The target is 6-carboxy-5,6,7,8-tetrahydropterin synthase from Phycisphaerae.

Target sequence: MDGPLSYTRNMFELEVSHRFSAAHAVTVGGVREELHGHDWRVTVTVRGPRLDEEDLLVDFHVVETSLKDVVAPFSGRTINGVPPFDRLHPTAERIAEHVATRLDPTIPEGCEIASVAVEEAPGCIARWLPAPK

Starting minibinder: MTKEEVEAVLEREGMFREAARFFRESPALAEKEVELETPDASWRLFFLRDGDSRLVMVEVREHGSDEERHFFFQLDPDGRVR

This is the structural model for those sequences.
Amino acid sequence: MDGPLSYTRNMFELEVSHRFSAAHAVTVGGVREELHGHDWRVTVTVRGPRLDEEDLLVDFHVVETSLKDVVAPFSGRTINGVPPFDRLHPTAERIAEHVATRLDPTIPEGCEIASVAVEEAPGCIARWLPAPK
Amino acid sequence: MTKEEVEAVLEREGMFREAARFFRESPALAEKEVELETPDASWRLFFLRDGDSRLVMVEVREHGSDEERHFFFQLDPDGRVR
């Protein structure tokens, strides 16, 4: 006779991706690289243990629209000229962090951003993860 | 379209010469967007500058296709693709 498994809950995750083209230049070993472009892909993963009354964790379209809005200032641009990258190097790591920070207020209560992945080239992915609790 | 085909179209349409002109004549501007229409495709071009770096970024959509392709061309100071 096993009691209820009250400490075990399923987790759901949703992923939303968006692509945009933009150029950037970063500094490596003290040397500023030549400006170059990428076909960027940003993937946001949202997770949570509970679905709403329509059996949804979150509406894909809401997350997708928010993601597009966050990266719209970079599309067709040199990222280095767009805040906060006028002060920070626009590395894939920092872009992932920026996206996570800007999306966080749009995520419903009970859910969280599990990761933001920024692929600057095939197989070259930087991933932001929330700090351990 | 391949990158070689894209390059040939942009060369034929004078877009690299236009980019070179922008970079030479507008040193205070970091970027310029140009639209181009050819019989087979619609194009958006972005002439981007950072320091001495000169880049032409290309968005192209072939007519009848939903697919947008992206290409990047570095220019030397003479405006030639390298």

All structures here, and all verdicts on whether a mutation strengthens, weakens or maintains binding, are computed rather than measured.

## Step 1: Positions 55 and 72

What do Leu55His and Phe72Ile, in the binder's third and fourth strands, do together?

They cause a large predicted loss, so the starting design remains the incumbent, the best so far. Leu55 rests against target Leu35 and His36, and Phe72 against target Ser21, Gly37 and His38. The variant cannot be placed reliably on the target. A polar ring at 55, a smaller side chain at 72, or both may spoil the fit.

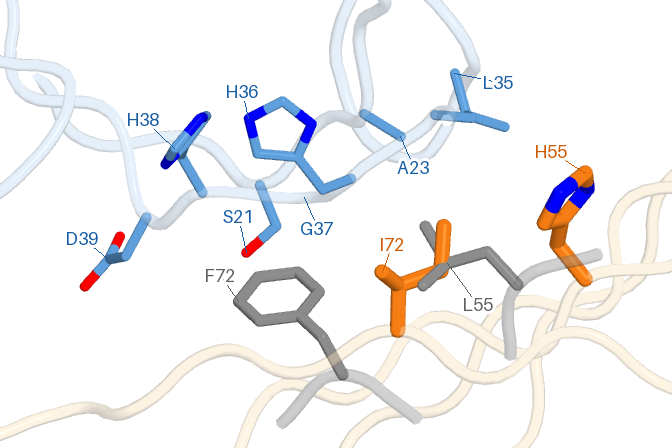
Leu55His and Phe72Ile, with old side chains in gray, new ones in orange, and target residues including Leu35, His36, Gly37 and His38 in blue. Dashes in these pictures mark polar contacts in a single prediction; some don't hold up in repeat predictions, and the text doesn't count them.

## Step 2: Positions 53 and 59

How does the binder respond to Ser53Asp and Glu59Pro, both in strand 3?

It is predicted to bind more tightly, and both mutations carry forward. Asp53 keeps serine's packing and backbone hydrogen bond with target Leu35, and also meets target Glu34 despite their like charges. Pro59 gives up a hydrogen bond to target Ser21. Elsewhere, binder Glu31 gains a hydrogen bond to the target's Thr78 backbone and binder Met57 reaches target Ala23, while binder His70 loses its bond to target Asp39 and binder Phe72 leaves target Ser21. The interface seems to shift, but neither mutation can be credited alone.

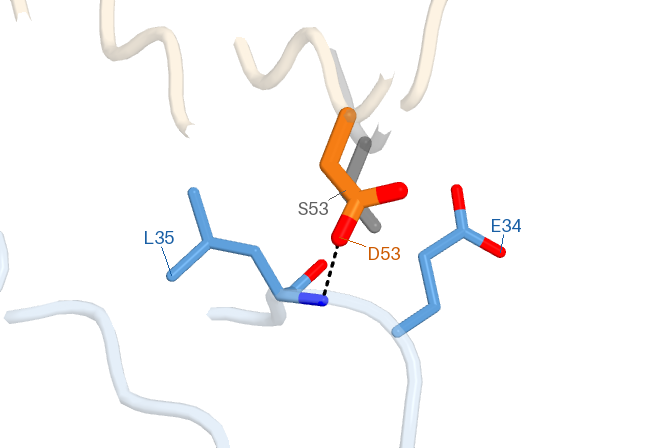
Ser53Asp beside target Glu34 and Leu35.

## Step 3: Positions 50 and 74

What comes of shortening two side chains, with Asp50Ala in strand 2 and Gln74Asn in strand 4?

Predicted binding is about the same, and the incumbent stays. Ala50 only grazes target Leu35 and loses the salt bridge to target Arg32, but binder Asp53 takes up that bridge, perhaps compensating. Asn74 retains the hydrogen bond to the target's Leu35 backbone and trades packing against target Glu34 for a hydrogen bond.

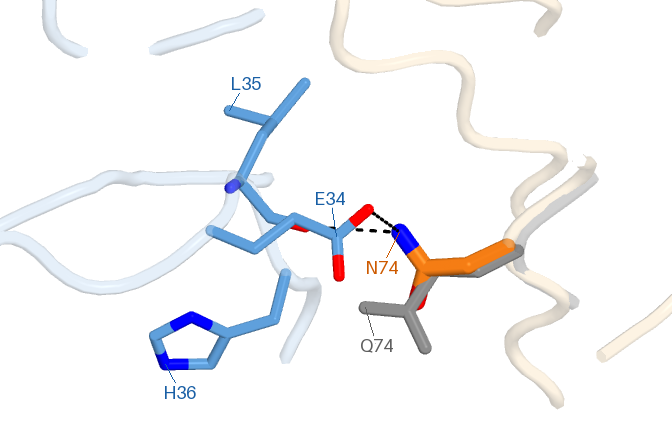
Gln74Asn with target Glu34, Leu35 and His36.

## Step 4: Position 29

Does it matter if Leu29Arg puts a positive charge in strand 1?

The variant ties with the incumbent in silico and is not kept. Leu29 has no lasting target contact, and the longer arginine merely brushes target Asn80 and Gly81, probably too lightly to count. Binder Gln74 also stops packing against target Glu34.

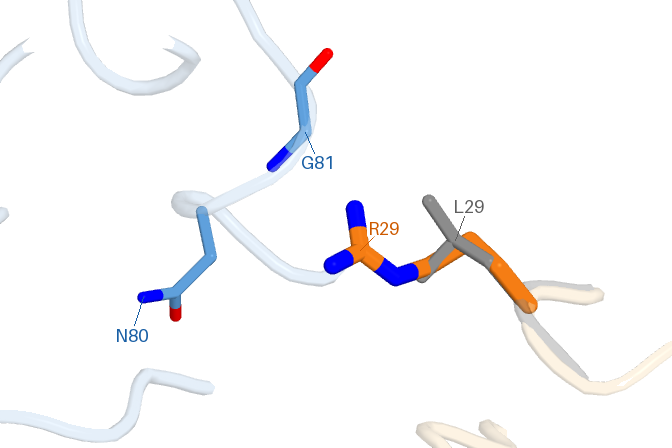
Leu29Arg near target Asn80 and Gly81.

## Step 5: Positions 46 and 74

What if Phe46Gln makes strand 2 more polar while Gln74Leu makes strand 4 less so?

The design is predicted to bind far more weakly, and no dependable complex emerges. In the incumbent, Phe46 lies against target Gly76, where the absence of a side chain lets a ring approach the backbone. Gln74 makes a hydrogen bond to the target's Leu35 backbone that a leucine side chain cannot supply. Either loss could be responsible.

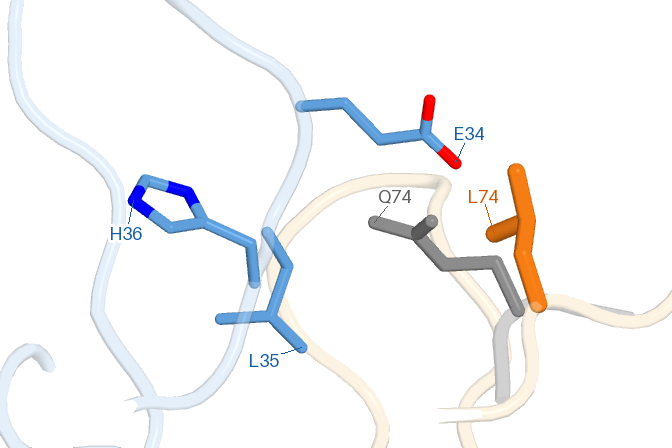
Gln74Leu overlaid on the incumbent's pose, with target Glu34, Leu35 and His36.

## Step 6: Positions 7 and 53

How does Glu7Arg in helix 1 fare alongside the reversion Asp53Ser?

The pair underperforms in silico by a wide margin. Neither residue at position 7 makes steady contact with the target. Ser53 holds on to target Leu35 but leaves target Glu34, which gains a hydrogen bond from binder Gln74. Binder Met57 loses target Ala23. Location makes the reversion the likelier cause, though the charge reversal could act indirectly.

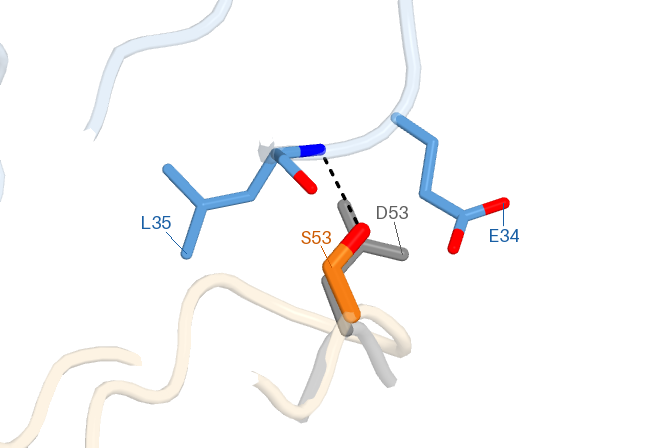
Asp53Ser next to target Glu34 and Leu35.

## Step 7: Positions 29 and 72

What is the effect of two smaller hydrophobic residues, Leu29Val and Phe72Leu?

The predicted loss is large, with no trustworthy bound arrangement. Leu29 has no steady partner on the target, whereas Phe72 covers target Gly37 and His38. Together with step 1, this suggests that branched aliphatic side chains suit position 72 poorly, although both steps include a second mutation.

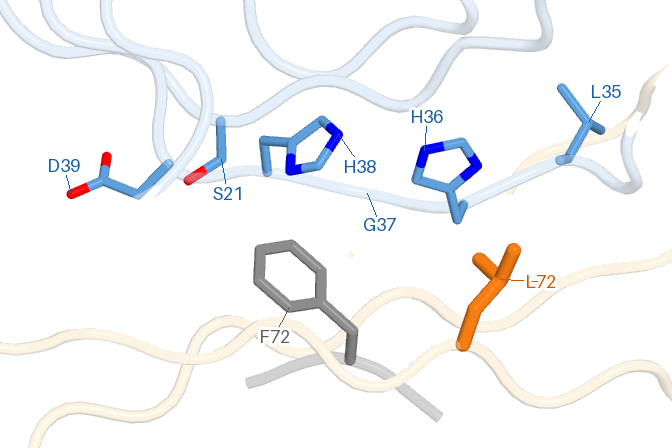
Phe72Leu among target residues including Ser21, Gly37 and His38.

## Step 8: Positions 55 and 82

What happens when Leu55His is paired with Arg82Phe, at the binder's C-terminus?

This variant is predicted to bind much more weakly, and its placement is uncertain. Phenylalanine cannot keep Arg82's salt bridge with target Glu34, and histidine may pack less well than leucine against target Leu35 and His36. Leu55His now features in two large predicted losses, though never alone.

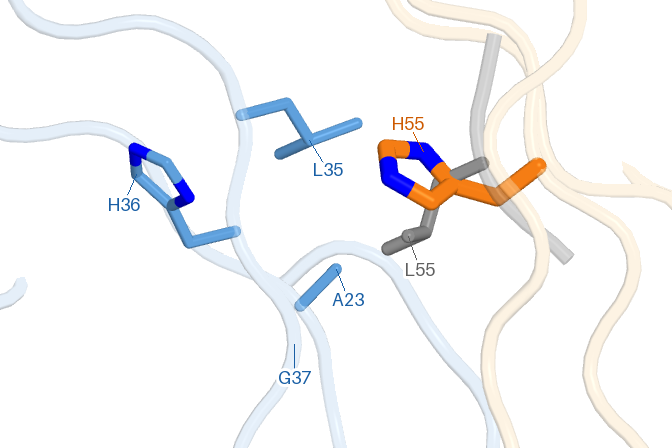
Leu55His with target Ala23, Leu35, His36 and Gly37.

## Step 9: Positions 53 and 74

How do Asp53Ser and Gln74Asn behave in combination?

They heavily underperform the incumbent in silico. Both positions still hydrogen-bond to the target's Leu35 backbone, and Asn74 adds a bond to target Glu34. As in step 6, Ser53 lacks aspartate's packing against Glu34, and binder Met57 parts from target Ala23.

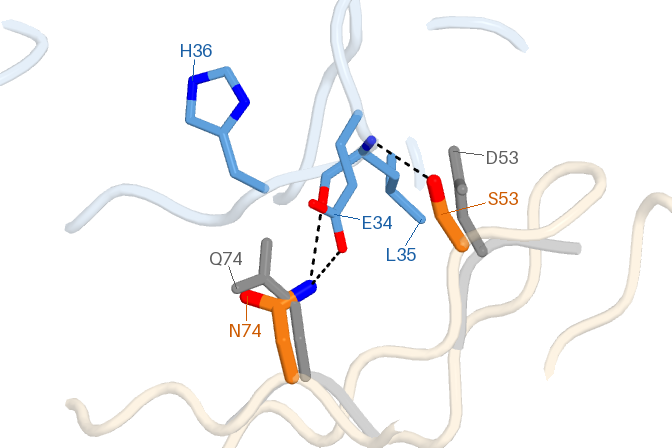
Asp53Ser and Gln74Asn beside target Glu34, Leu35 and His36.

## Step 10: Position 74

What does Gln74Asn do by itself?

It leaves predicted binding essentially unchanged, so Gln74 stays. The shorter amide still reaches the target's Leu35 backbone, and hydrogen-bonds to target Glu34 instead of packing against it. This points to Asp53Ser as the cause of the loss in step 9. The contacts do not fully explain so strong a preference for aspartate beside another acid.

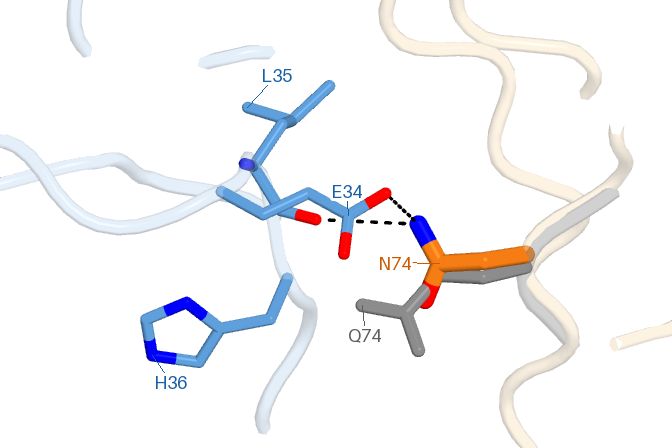
Gln74Asn alongside target Glu34, Leu35 and His36.

## Step 11: Position 72

What follows when Phe72Gln replaces a ring with an amide?

The result is a predicted gain, and Gln72 joins the incumbent. Phenylalanine lies against target Gly37 and His38, while glutamine keeps the Gly37 contact and hydrogen-bonds to its backbone. Satisfying that accessible backbone plausibly outweighs losing the ring. Binder His70 now meets target His38, although binder Glu31 loses its bond to target Thr78 and binder Met57 its contact with target Ala23.

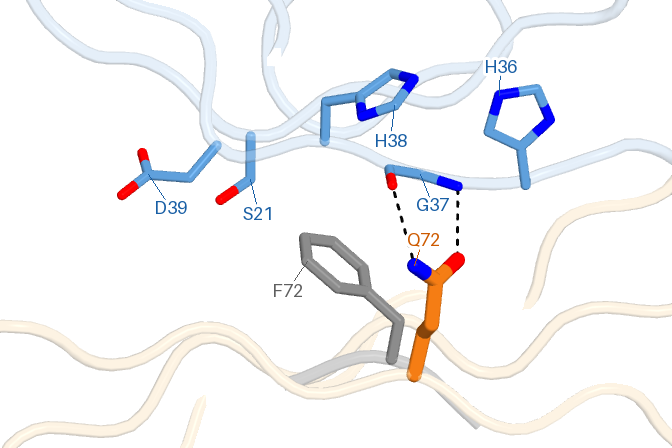
Phe72Gln with target residues including His36, Gly37 and His38.

## Step 12: Position 39

Does Pro39Glu, in a binder loop, make a difference?

The variant performs about equally in silico and is not adopted. Neither residue engages the target steadily, which probably explains the tolerance.

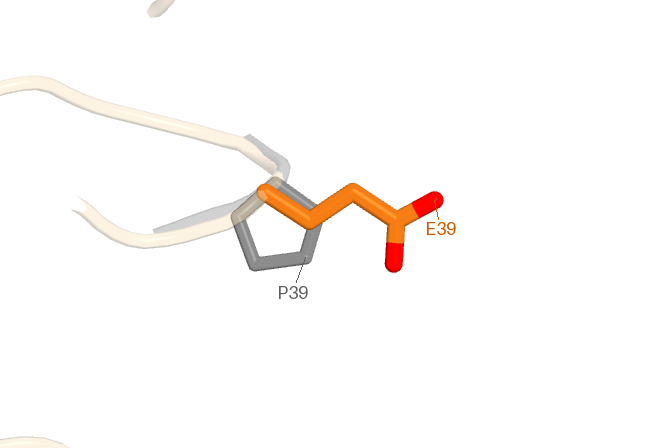
Pro39Glu, with no target residue near enough to be drawn.

## Step 13: Position 48

How does strand 2 take an acidic side chain, with Leu48Glu?

The design is predicted to bind far more weakly. In the incumbent, Leu48 leans against target Arg77. Glutamate might seem a natural partner for arginine, yet no convincing complex forms. Arg77 already pairs with binder Glu31, so position 48 may be needed for nonpolar packing instead.

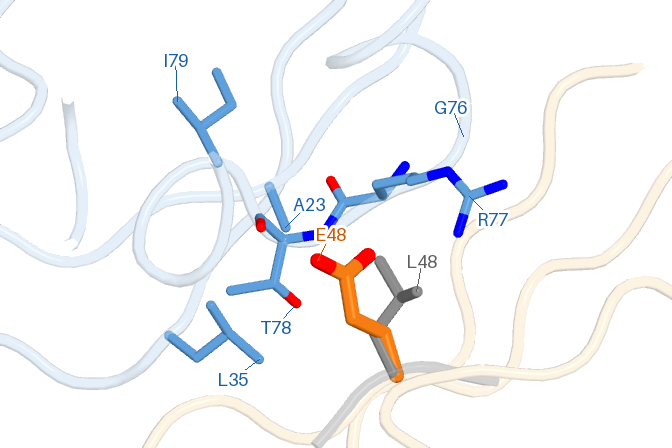
Leu48Glu superimposed on the incumbent's pose, with target residues including Gly76, Arg77 and Thr78.

## Step 14: Position 50

What if Asp50Leu exchanges a charge in strand 2 for a hydrophobic side chain?

The variant outperforms the incumbent in silico and replaces it. Asp50 touches target Leu35 and forms a salt bridge with target Arg32, whereas Leu50 nestles against target Leu35, Thr78 and Asn80. Binder Asp53 takes over the bridge, binder Leu29 reaches target Thr78, and binder Glu31 regains its bond to that residue's backbone. The bridge also moves with alanine in step 3, without a gain, so leucine's extra packing is the likely benefit.

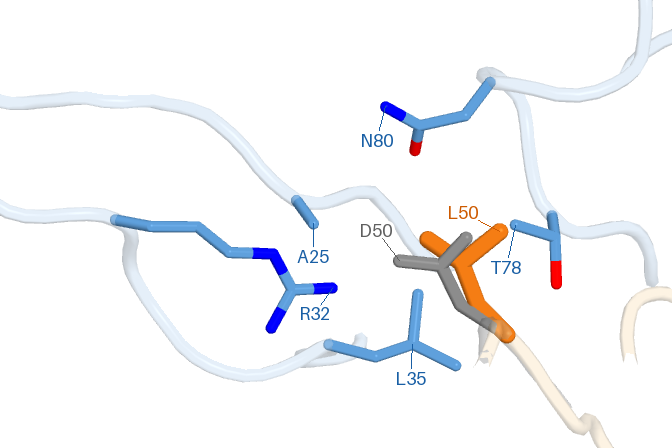
Asp50Leu amid target Ala25, Arg32, Leu35, Thr78 and Asn80.

## Step 15: Position 48

What does a positive charge do in strand 2, with Leu48Arg?

It brings a large predicted loss and leaves the binding mode unresolved. Repulsion from target Arg77, leucine's packing partner, may contribute. Since glutamate also fares badly, the simpler inference is that this site needs nonpolar contact and accepts neither charge.

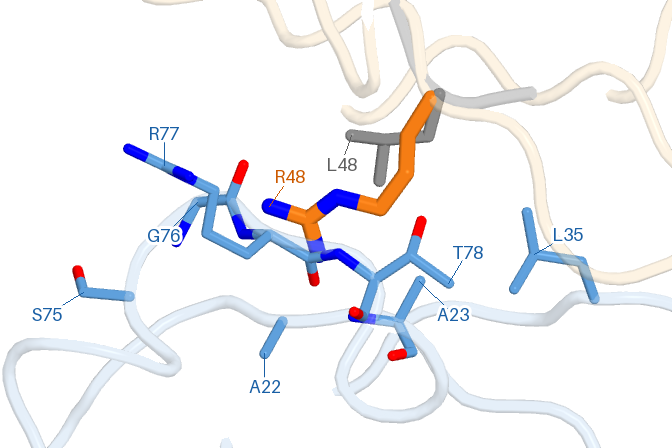
Leu48Arg laid over the incumbent's pose, with target residues including Gly76, Arg77 and Thr78.

## Step 16: Positions 29 and 72

What results from Leu29Thr together with the reversion Gln72Phe?

The design is predicted to bind more weakly, and the incumbent stands. Thr29 loses leucine's contact with target Thr78. Phe72 covers target Gly37 and His38 but lacks the backbone hydrogen bond, and binder His70 exchanges target His38 for Ser21. This agrees with step 11, though either mutation may contribute.

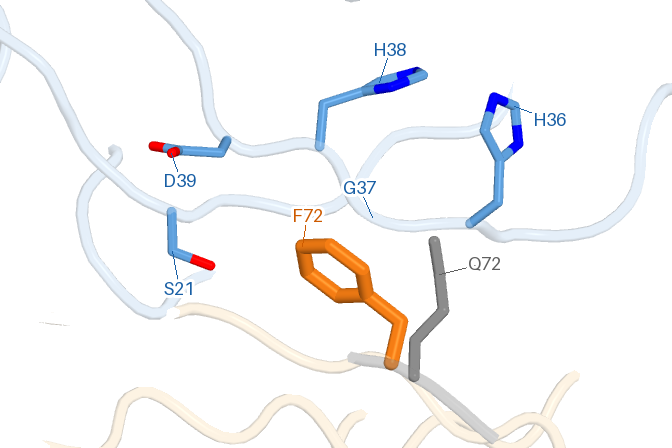
Gln72Phe near target residues including Ser21, Gly37 and His38.

## What the predictions favor

The best design overall comes from step 14. It carries Asp50Leu, Ser53Asp, Glu59Pro and Phe72Gln, and is predicted to bind far more tightly than the starting design.

Final sequence: MTKEEVEAVLEREGMFREAARFFRESPALAEKEVELETPDASWRLFFLRLGDDRLVMVPVREHGSDEERHFQFQLDPDGRVR

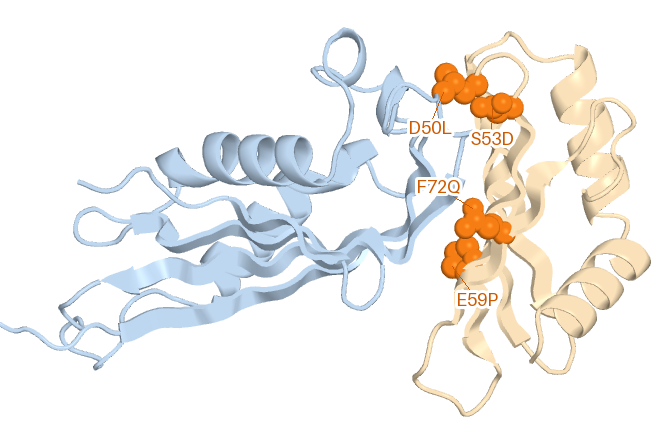
The whole final complex, with the target in pale blue, the binder in pale orange and the side chains that differ from the start as orange spheres.

The predictions favor a binder sheet with a nonpolar middle: Leu48 against target Arg77, Leu50 against target Leu35, Thr78 and Asn80, Leu55 against target Leu35 and His36, and Phe46 and Met57 against target Gly76. Single mutations support the choices at 48 and 50. The evidence for 46 and 55 comes from pairs, and Met57 is untested.

Around this patch, they favor polar side chains that hydrogen-bond to the target's backbone: glutamine at 72 for target Gly37, and aspartate at 53 with either glutamine or asparagine at 74 for target Leu35. Modelled salt bridges link binder Glu31, Asp53 and Arg82 to target Arg77, Arg32 and Glu34, respectively.

The predictions argue against a charge at binder position 48 and against serine at 53. Less certainly, because these mutations appear only in pairs, they also disfavor polar replacements at 46 and 55 and aliphatic ones at 72 and 74.